The binder covered a surface of PTS sugar transporter subunit IIB made up of a glycine- and threonine-rich loop, a neighboring stretch of threonines and valines, and a largely nonpolar patch around a short helix.

Target sequence: MKKILVMCGTGIATSTVVANRIKEYLNKQGLGNNVSISHASISEKMSSLDDYDIILSTTVVPAGIKDKVISAVPLLTGVNAEQVYQEIAKRVKEQ

Starting minibinder, 91 residues: SRLAVIDAALEILREMRELAKDMPDAQEIIAKAMQGLQEKKREIENGESKDPDKDRDRIRAIHLLILDNIDQFPDLFRHQRRKLLRTMAMQ

Predicted starting complex, target first:
Amino acid sequence: MKKILVMCGTGIATSTVVANRIKEYLNKQGLGNNVSISHASISEKMSSLDDYDIILSTTVVPAGIKDKVISAVPLLTGVNAEQVYQEIAKRVKEQ
Amino acid sequence: SRLAVIDAALEILREMRELAKDMPDAQEIIAKAMQGLQEKKREIENGESKDPDKDRDRIRAIHLLILDNIDQFPDLFRHQRRKLLRTMAMQ
């Protein structure tokens, strides 16, 4: 079971859209039962990032965590979204 | 119309780009939002869009992305926030 976190600035709507799109993609790949997807604001989860296997953000993140976080921006814009979906699926399949 | 909503959002983003000219991470998100709207605009104008509800969903997702990032800098983008919310309500 892989734990996915989608972080947002303030909006439950952006993280909900992203979470739903990720779940839909993983279901089509046959991976939907291998994941748990949570969404929260950055401020709520900054101290808990190590609890998650895959971390995405819809907003700017502090420089100290950029290497831990995948941008969810393509999943909202529709531009280059497939690259992000494929990276998520790859990480879900690891170990 | 969907094109009018797109054009209004692009103008807001151009204003934001100027206000955030010294903020490279914000510039990147603004550019990606503009690219998404410009691609959808071209699809609609070229007759390549087949589902207006999916167009509205993509446009709304981009508005939500912009709003989420605006709210991290509320004093800088206060005017643009109001304009964006009005544009979203038109859809």

All structures and binding outcomes here were computed, and none was tested by experiment.

At the start, the binder's third helix set D68 against target residues C8 to G11, T14, T58 and T59. On the same helix, L64 lay on target A13, L65 on target V73 and L76, and N69 along target T58 to V60. The second helix reached target V60, K66, V73 and V79. Each mutation was made in the binder and judged against the reference, meaning the best design up to that point.

## Trial 1: Q35K

Introducing Q35K gave no appreciable shift in predicted binding. The glutamine, on the second helix, rested against target V79, and lysine did the same. Both have methylene groups that can lie against a valine, which may be why the added charge mattered little here. The starting design remained the reference.

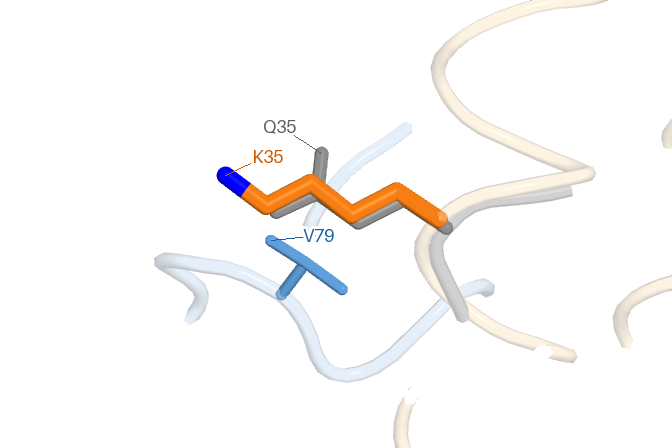
Q35K beside target V79, with the old side chain in gray, the new one in orange and the target in blue. Dashes in these pictures mark polar contacts in a single prediction; the text goes by what most predictions agree on, which may be fewer bonds.

## Trial 2: Q35F

As far as modelled binding went, Q35F was neutral. The aromatic ring kept the contact with target V79 but found no further partner. Elsewhere, binder R58 came close to the like-charged target R21, and binder D68 lost its hydrogen bond to the backbone of target G11. The mutation was not kept.

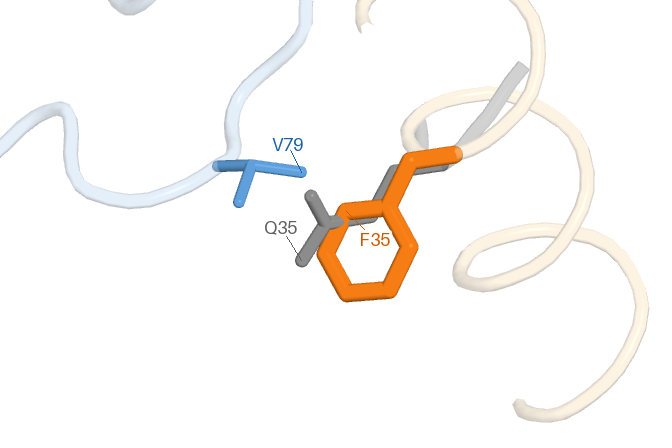
Q35F beside target V79.

## Trial 3: Q35M

The prediction for Q35M was that binding stayed flat. Methionine also lay against target V79, and the bond from binder D68 to target G11 again disappeared. A more hydrophobic side chain seemed to offer no advantage here, and glutamine stayed.

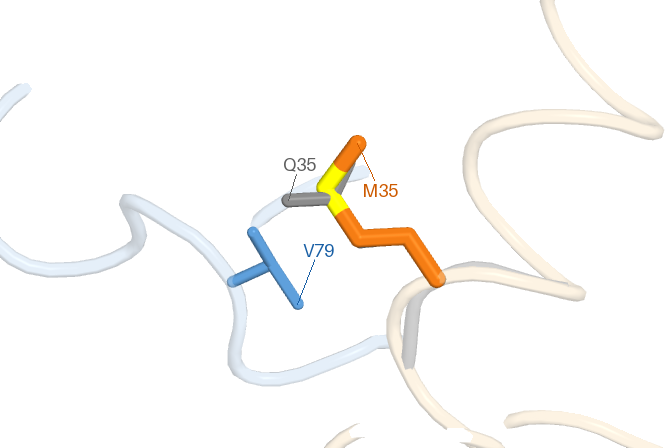
Q35M with target V79.

## Trial 4: G36A

Relative to the reference, G36A strengthened the predicted association. Glycine on the second helix had only grazed target T77 and V79, whereas alanine packed against T77. Binder I29 gained contact with target V73, and binder L64 gained packing and a backbone hydrogen bond with target T14. Contacts from binder Q35, R58 and D68 to target V79, G78 and G11, respectively, were lost.

The added methyl probably filled a small gap, and alanine also favors a helix more than glycine does. The G36A design became the reference.

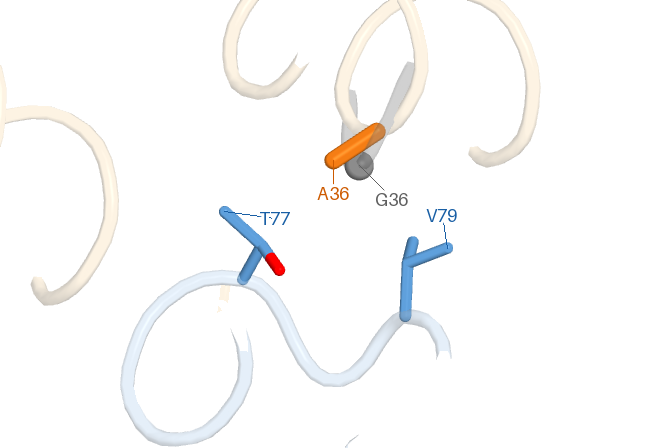
G36A with target T77 and V79.

## Trial 5: Q35K

With A36 in place, the computed consequence of Q35K for complex formation was a large loss. Both side chains only brushed target V79. Binder I29 left target V73, and binder R58 and L64 lost hydrogen bonds to target T77 and T14, although binder D68 and Q72 gained bonds to target T14 and T59. The contacts at position 35 itself did not explain so large a drop. The mutation was discarded.

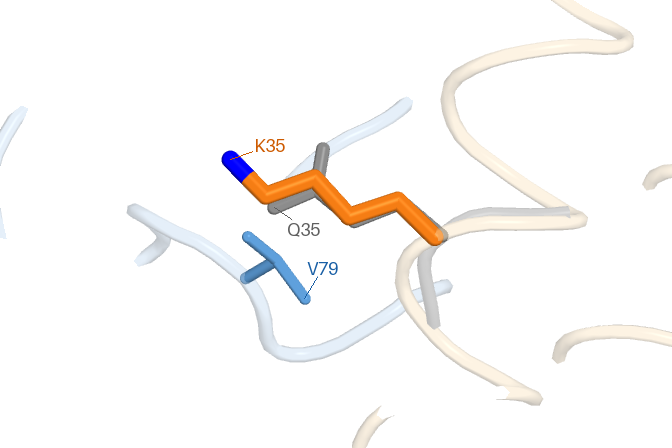
Q35K near target V79.

## Trial 6: K32S

Introducing K32S left expected binding about where it was. On the second helix, lysine's packing against target V73 gave way to a serine hydrogen bond with target T77. Binder Q35 regained target V79 and binder D68 bonded to target T14, while binder L64 lost its hold on that threonine. These changes may have balanced out, and the reference stood.

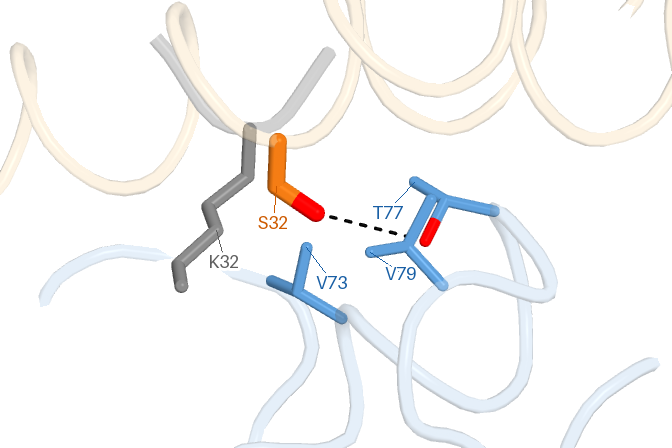
K32S with target V73, T77 and V79.

## Trial 7: D68E

For predicted binding, D68E was detrimental. Aspartate had hydrogen-bonded to target T58 and the backbone of target G9 and T10, a loop whose amide groups suit a carboxylate. Glutamate kept the G9 and T58 bonds and added one to target T14, but lost T10. Binder I29 and L64 also lost contact with target V73 and T14, respectively. The longer side chain may have disturbed nearby packing in this background, and it was not kept.

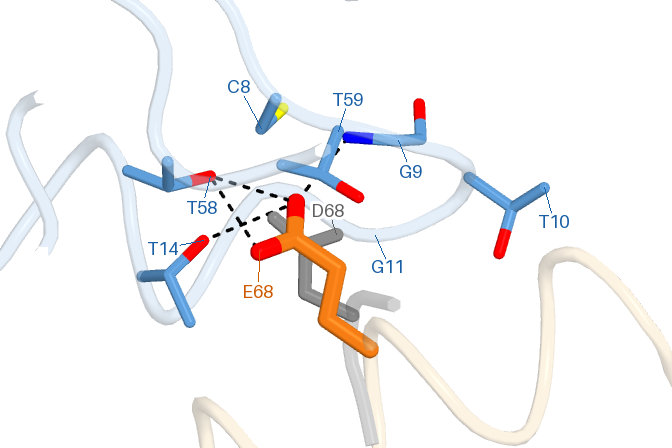
D68E among target C8 to G11, T14, T58 and T59.

## Trial 8: L64Q

The call for L64Q was that modelled binding went down. Leucine on the third helix had packed against target A13 and T14, with a backbone hydrogen bond to T14. Glutamine merely skimmed those residues and target V17. Its polar amide was probably a poorer match for their methyl groups, so leucine stayed.

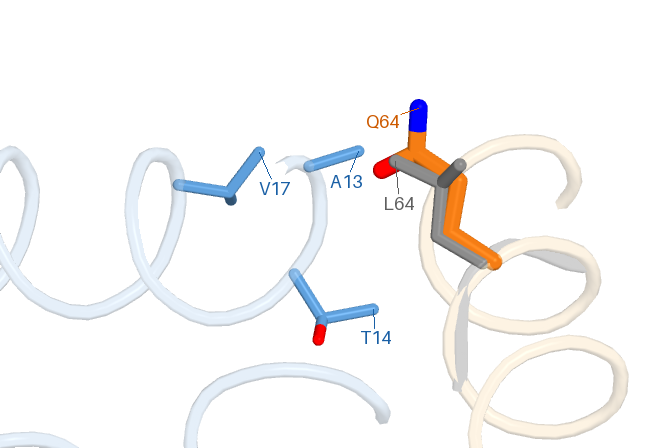
L64Q with target A13, T14 and V17.

## Trial 9: L65W

Compared with the reference, L65W greatly weakened the predicted association. Leucine had sat against target V73 and L76. The tryptophan variant could not be placed reliably, so its contacts were unknown. The indole may simply have been too bulky for this spot, and the mutation was dropped.

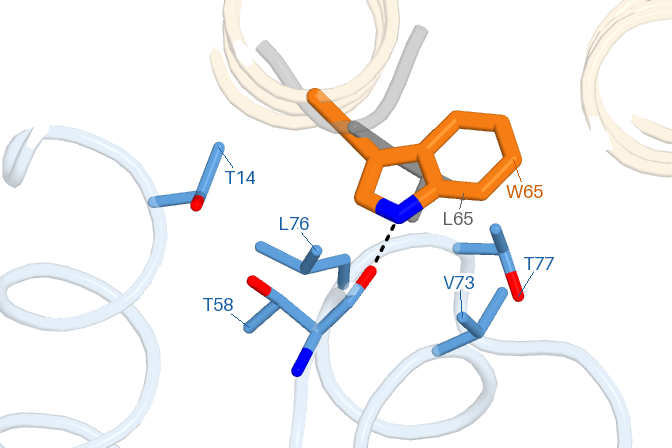
L65W with target T14, T58, V73, L76 and T77.

## Trial 10: D68S

For D68S, the modelled effect on complex formation was a large loss. Serine retained neither aspartate's hydrogen bonds to target G9, T10 and T58 nor its packing on target C8, T14 and T59. Binder I29 also came away from target T59 and V73. Short and uncharged, serine apparently could not engage the loop as a carboxylate did. The reference was unchanged.

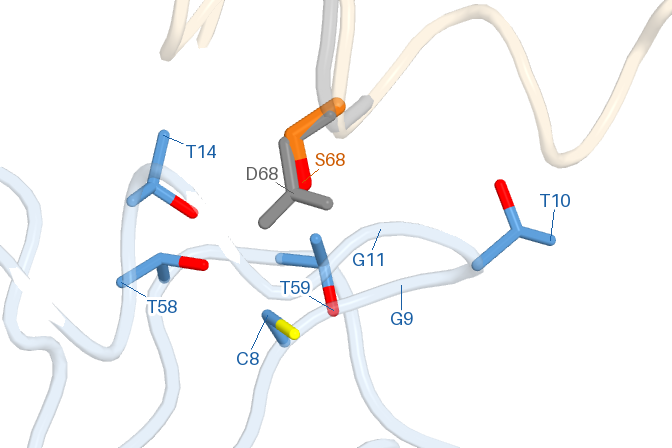
D68S among target C8 to G11, T14, T58 and T59.

## Trial 11: N69L

Introducing N69L brought an improvement in predicted binding. Asparagine on the third helix had hydrogen-bonded to the backbone of target T58 and V60 and packed against target T59. Leucine made only glancing contact with T59 and V60, so the contacts did not explain the gain. Its greater helix propensity, or relief from the cost of desolvating an amide, might have contributed. G36A+N69L became the reference.

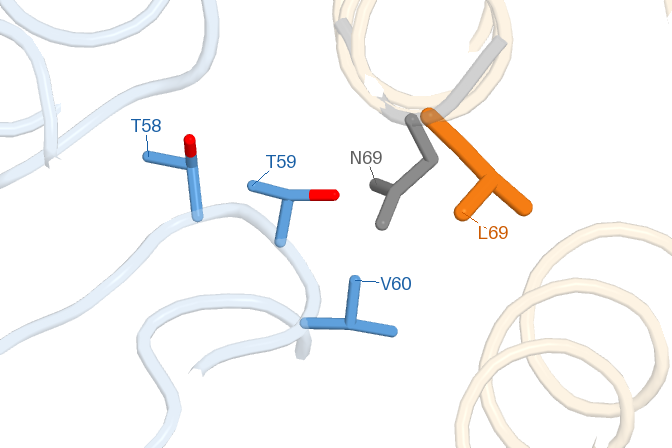
N69L with target T58, T59 and V60.

## Trial 12: L64H

As far as computed binding went, L64H was detrimental. Histidine stayed against target A13 but lost leucine's packing and backbone hydrogen bond with target T14. New contacts from binder R58 to target T77 and binder D68 to target T14 evidently did not compensate. Like glutamine, histidine may have been too polar for this patch, and it was not kept.

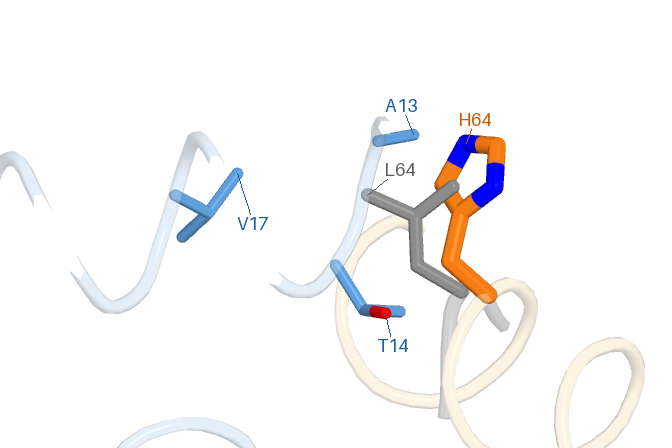
L64H with target A13, T14 and V17.

## Trial 13: L64Q

The prediction for L64Q, now on G36A+N69L, was that binding fell. Glutamine again made only marginal contact with target A13 and T14, and the backbone hydrogen bond was lost. The same result in two backgrounds supported a preference for an aliphatic side chain. Leucine stayed.

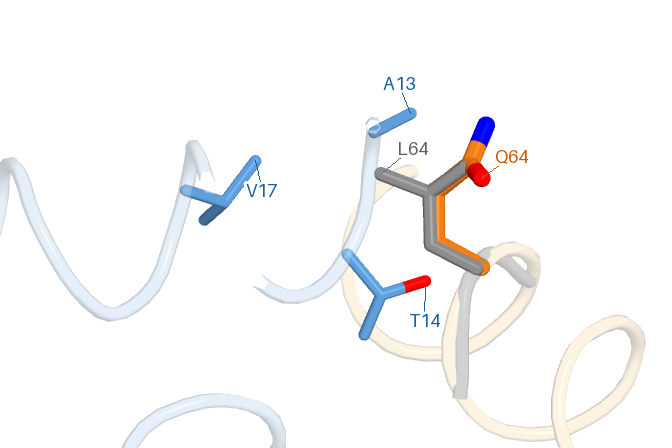
L64Q near target A13, T14 and V17.

## Trial 14: D68E

Relative to the G36A+N69L reference, D68E did not appreciably alter the modelled association. Glutamate preserved the hydrogen bonds to target G9 and T58 and added one to target T14, while binder L64 lost its packing on that threonine. Aspartate in this reference already lacked the bond to target T10, so there was perhaps less to lose than in trial 7. Aspartate was retained.

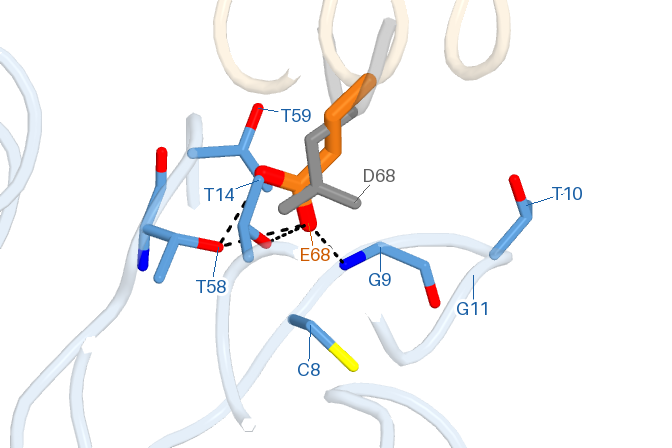
D68E with target C8 to G11, T14, T58 and T59.

## Trial 15: E39Q

E39Q made no real difference to predicted complex formation. Glutamate and glutamine alike scarcely reached target V79 from the second helix, which suggested that the charge at this peripheral position contributed little. The reference stood.

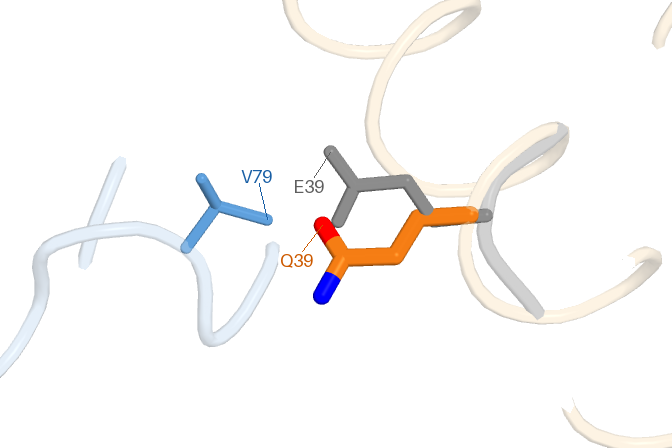
E39Q near target V79.

## Trial 16: Q35K

Introducing Q35K into G36A+N69L produced no clear shift in expected binding. Glutamine had only brushed target V79, and lysine had no persistent target contact. This fitted a position at the rim of the interface, though it left the large loss in trial 5 unexplained. The mutation was not carried forward.

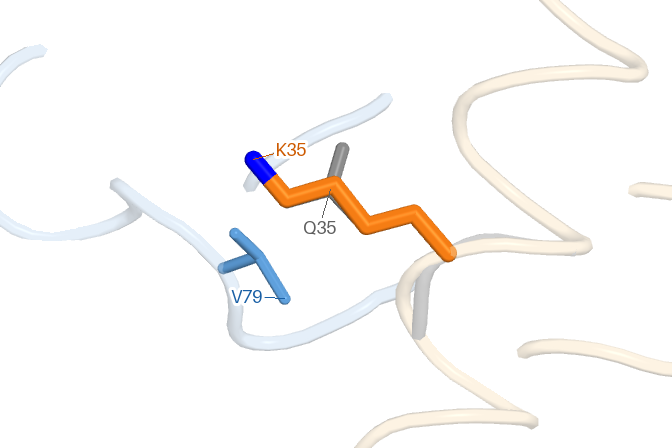
Q35K with target V79.

## What the predictions favored

The best design overall was G36A+N69L, which had a confidently modelled interface and better predicted binding than the start.

Final sequence: SRLAVIDAALEILREMRELAKDMPDAQEIIAKAMQALQEKKREIENGESKDPDKDRDRIRAIHLLILDLIDQFPDLFRHQRRKLLRTMAMQ

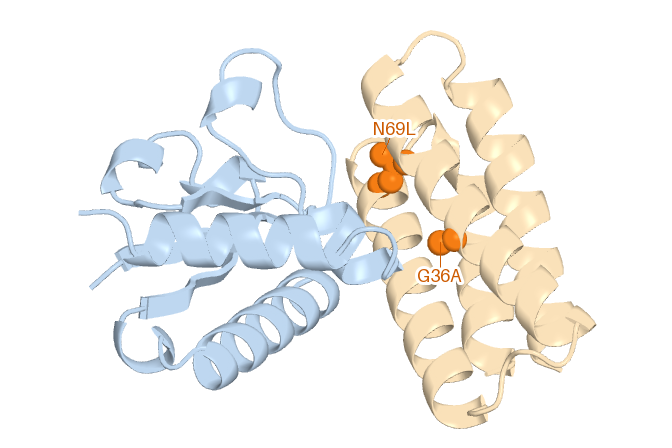
The final complex, with the target in pale blue, the binder in pale orange and the side chains from G36A+N69L as orange spheres.

The predictions favored a carboxylate at binder position 68, bonded to target T58 and the loop backbone at target G9. Aspartate was the safer choice, since glutamate matched it in only one of two backgrounds. Around it they favored nonpolar side chains: leucine at 64 against target A13 and T14, leucine at 65 against target V73 and L76, and alanine rather than glycine at 36 against target T77. Leucine also outdid asparagine at 69, despite making little contact.

The remaining contacts came from positions that were never varied. Binder D25 formed a salt bridge with target K66, binder R58 bonded to the backbone of target T77, and binder A61 lay on target L76. Binder D25, I29, Q72 and F73 gathered around target V60.

The substitutions tried at binder positions 32, 35 and 39 brought no predicted gain, and lysine at 35 was very costly in one background. The models argued against polar replacements at 64, and strongly against tryptophan at 65 or serine in place of the acid at 68.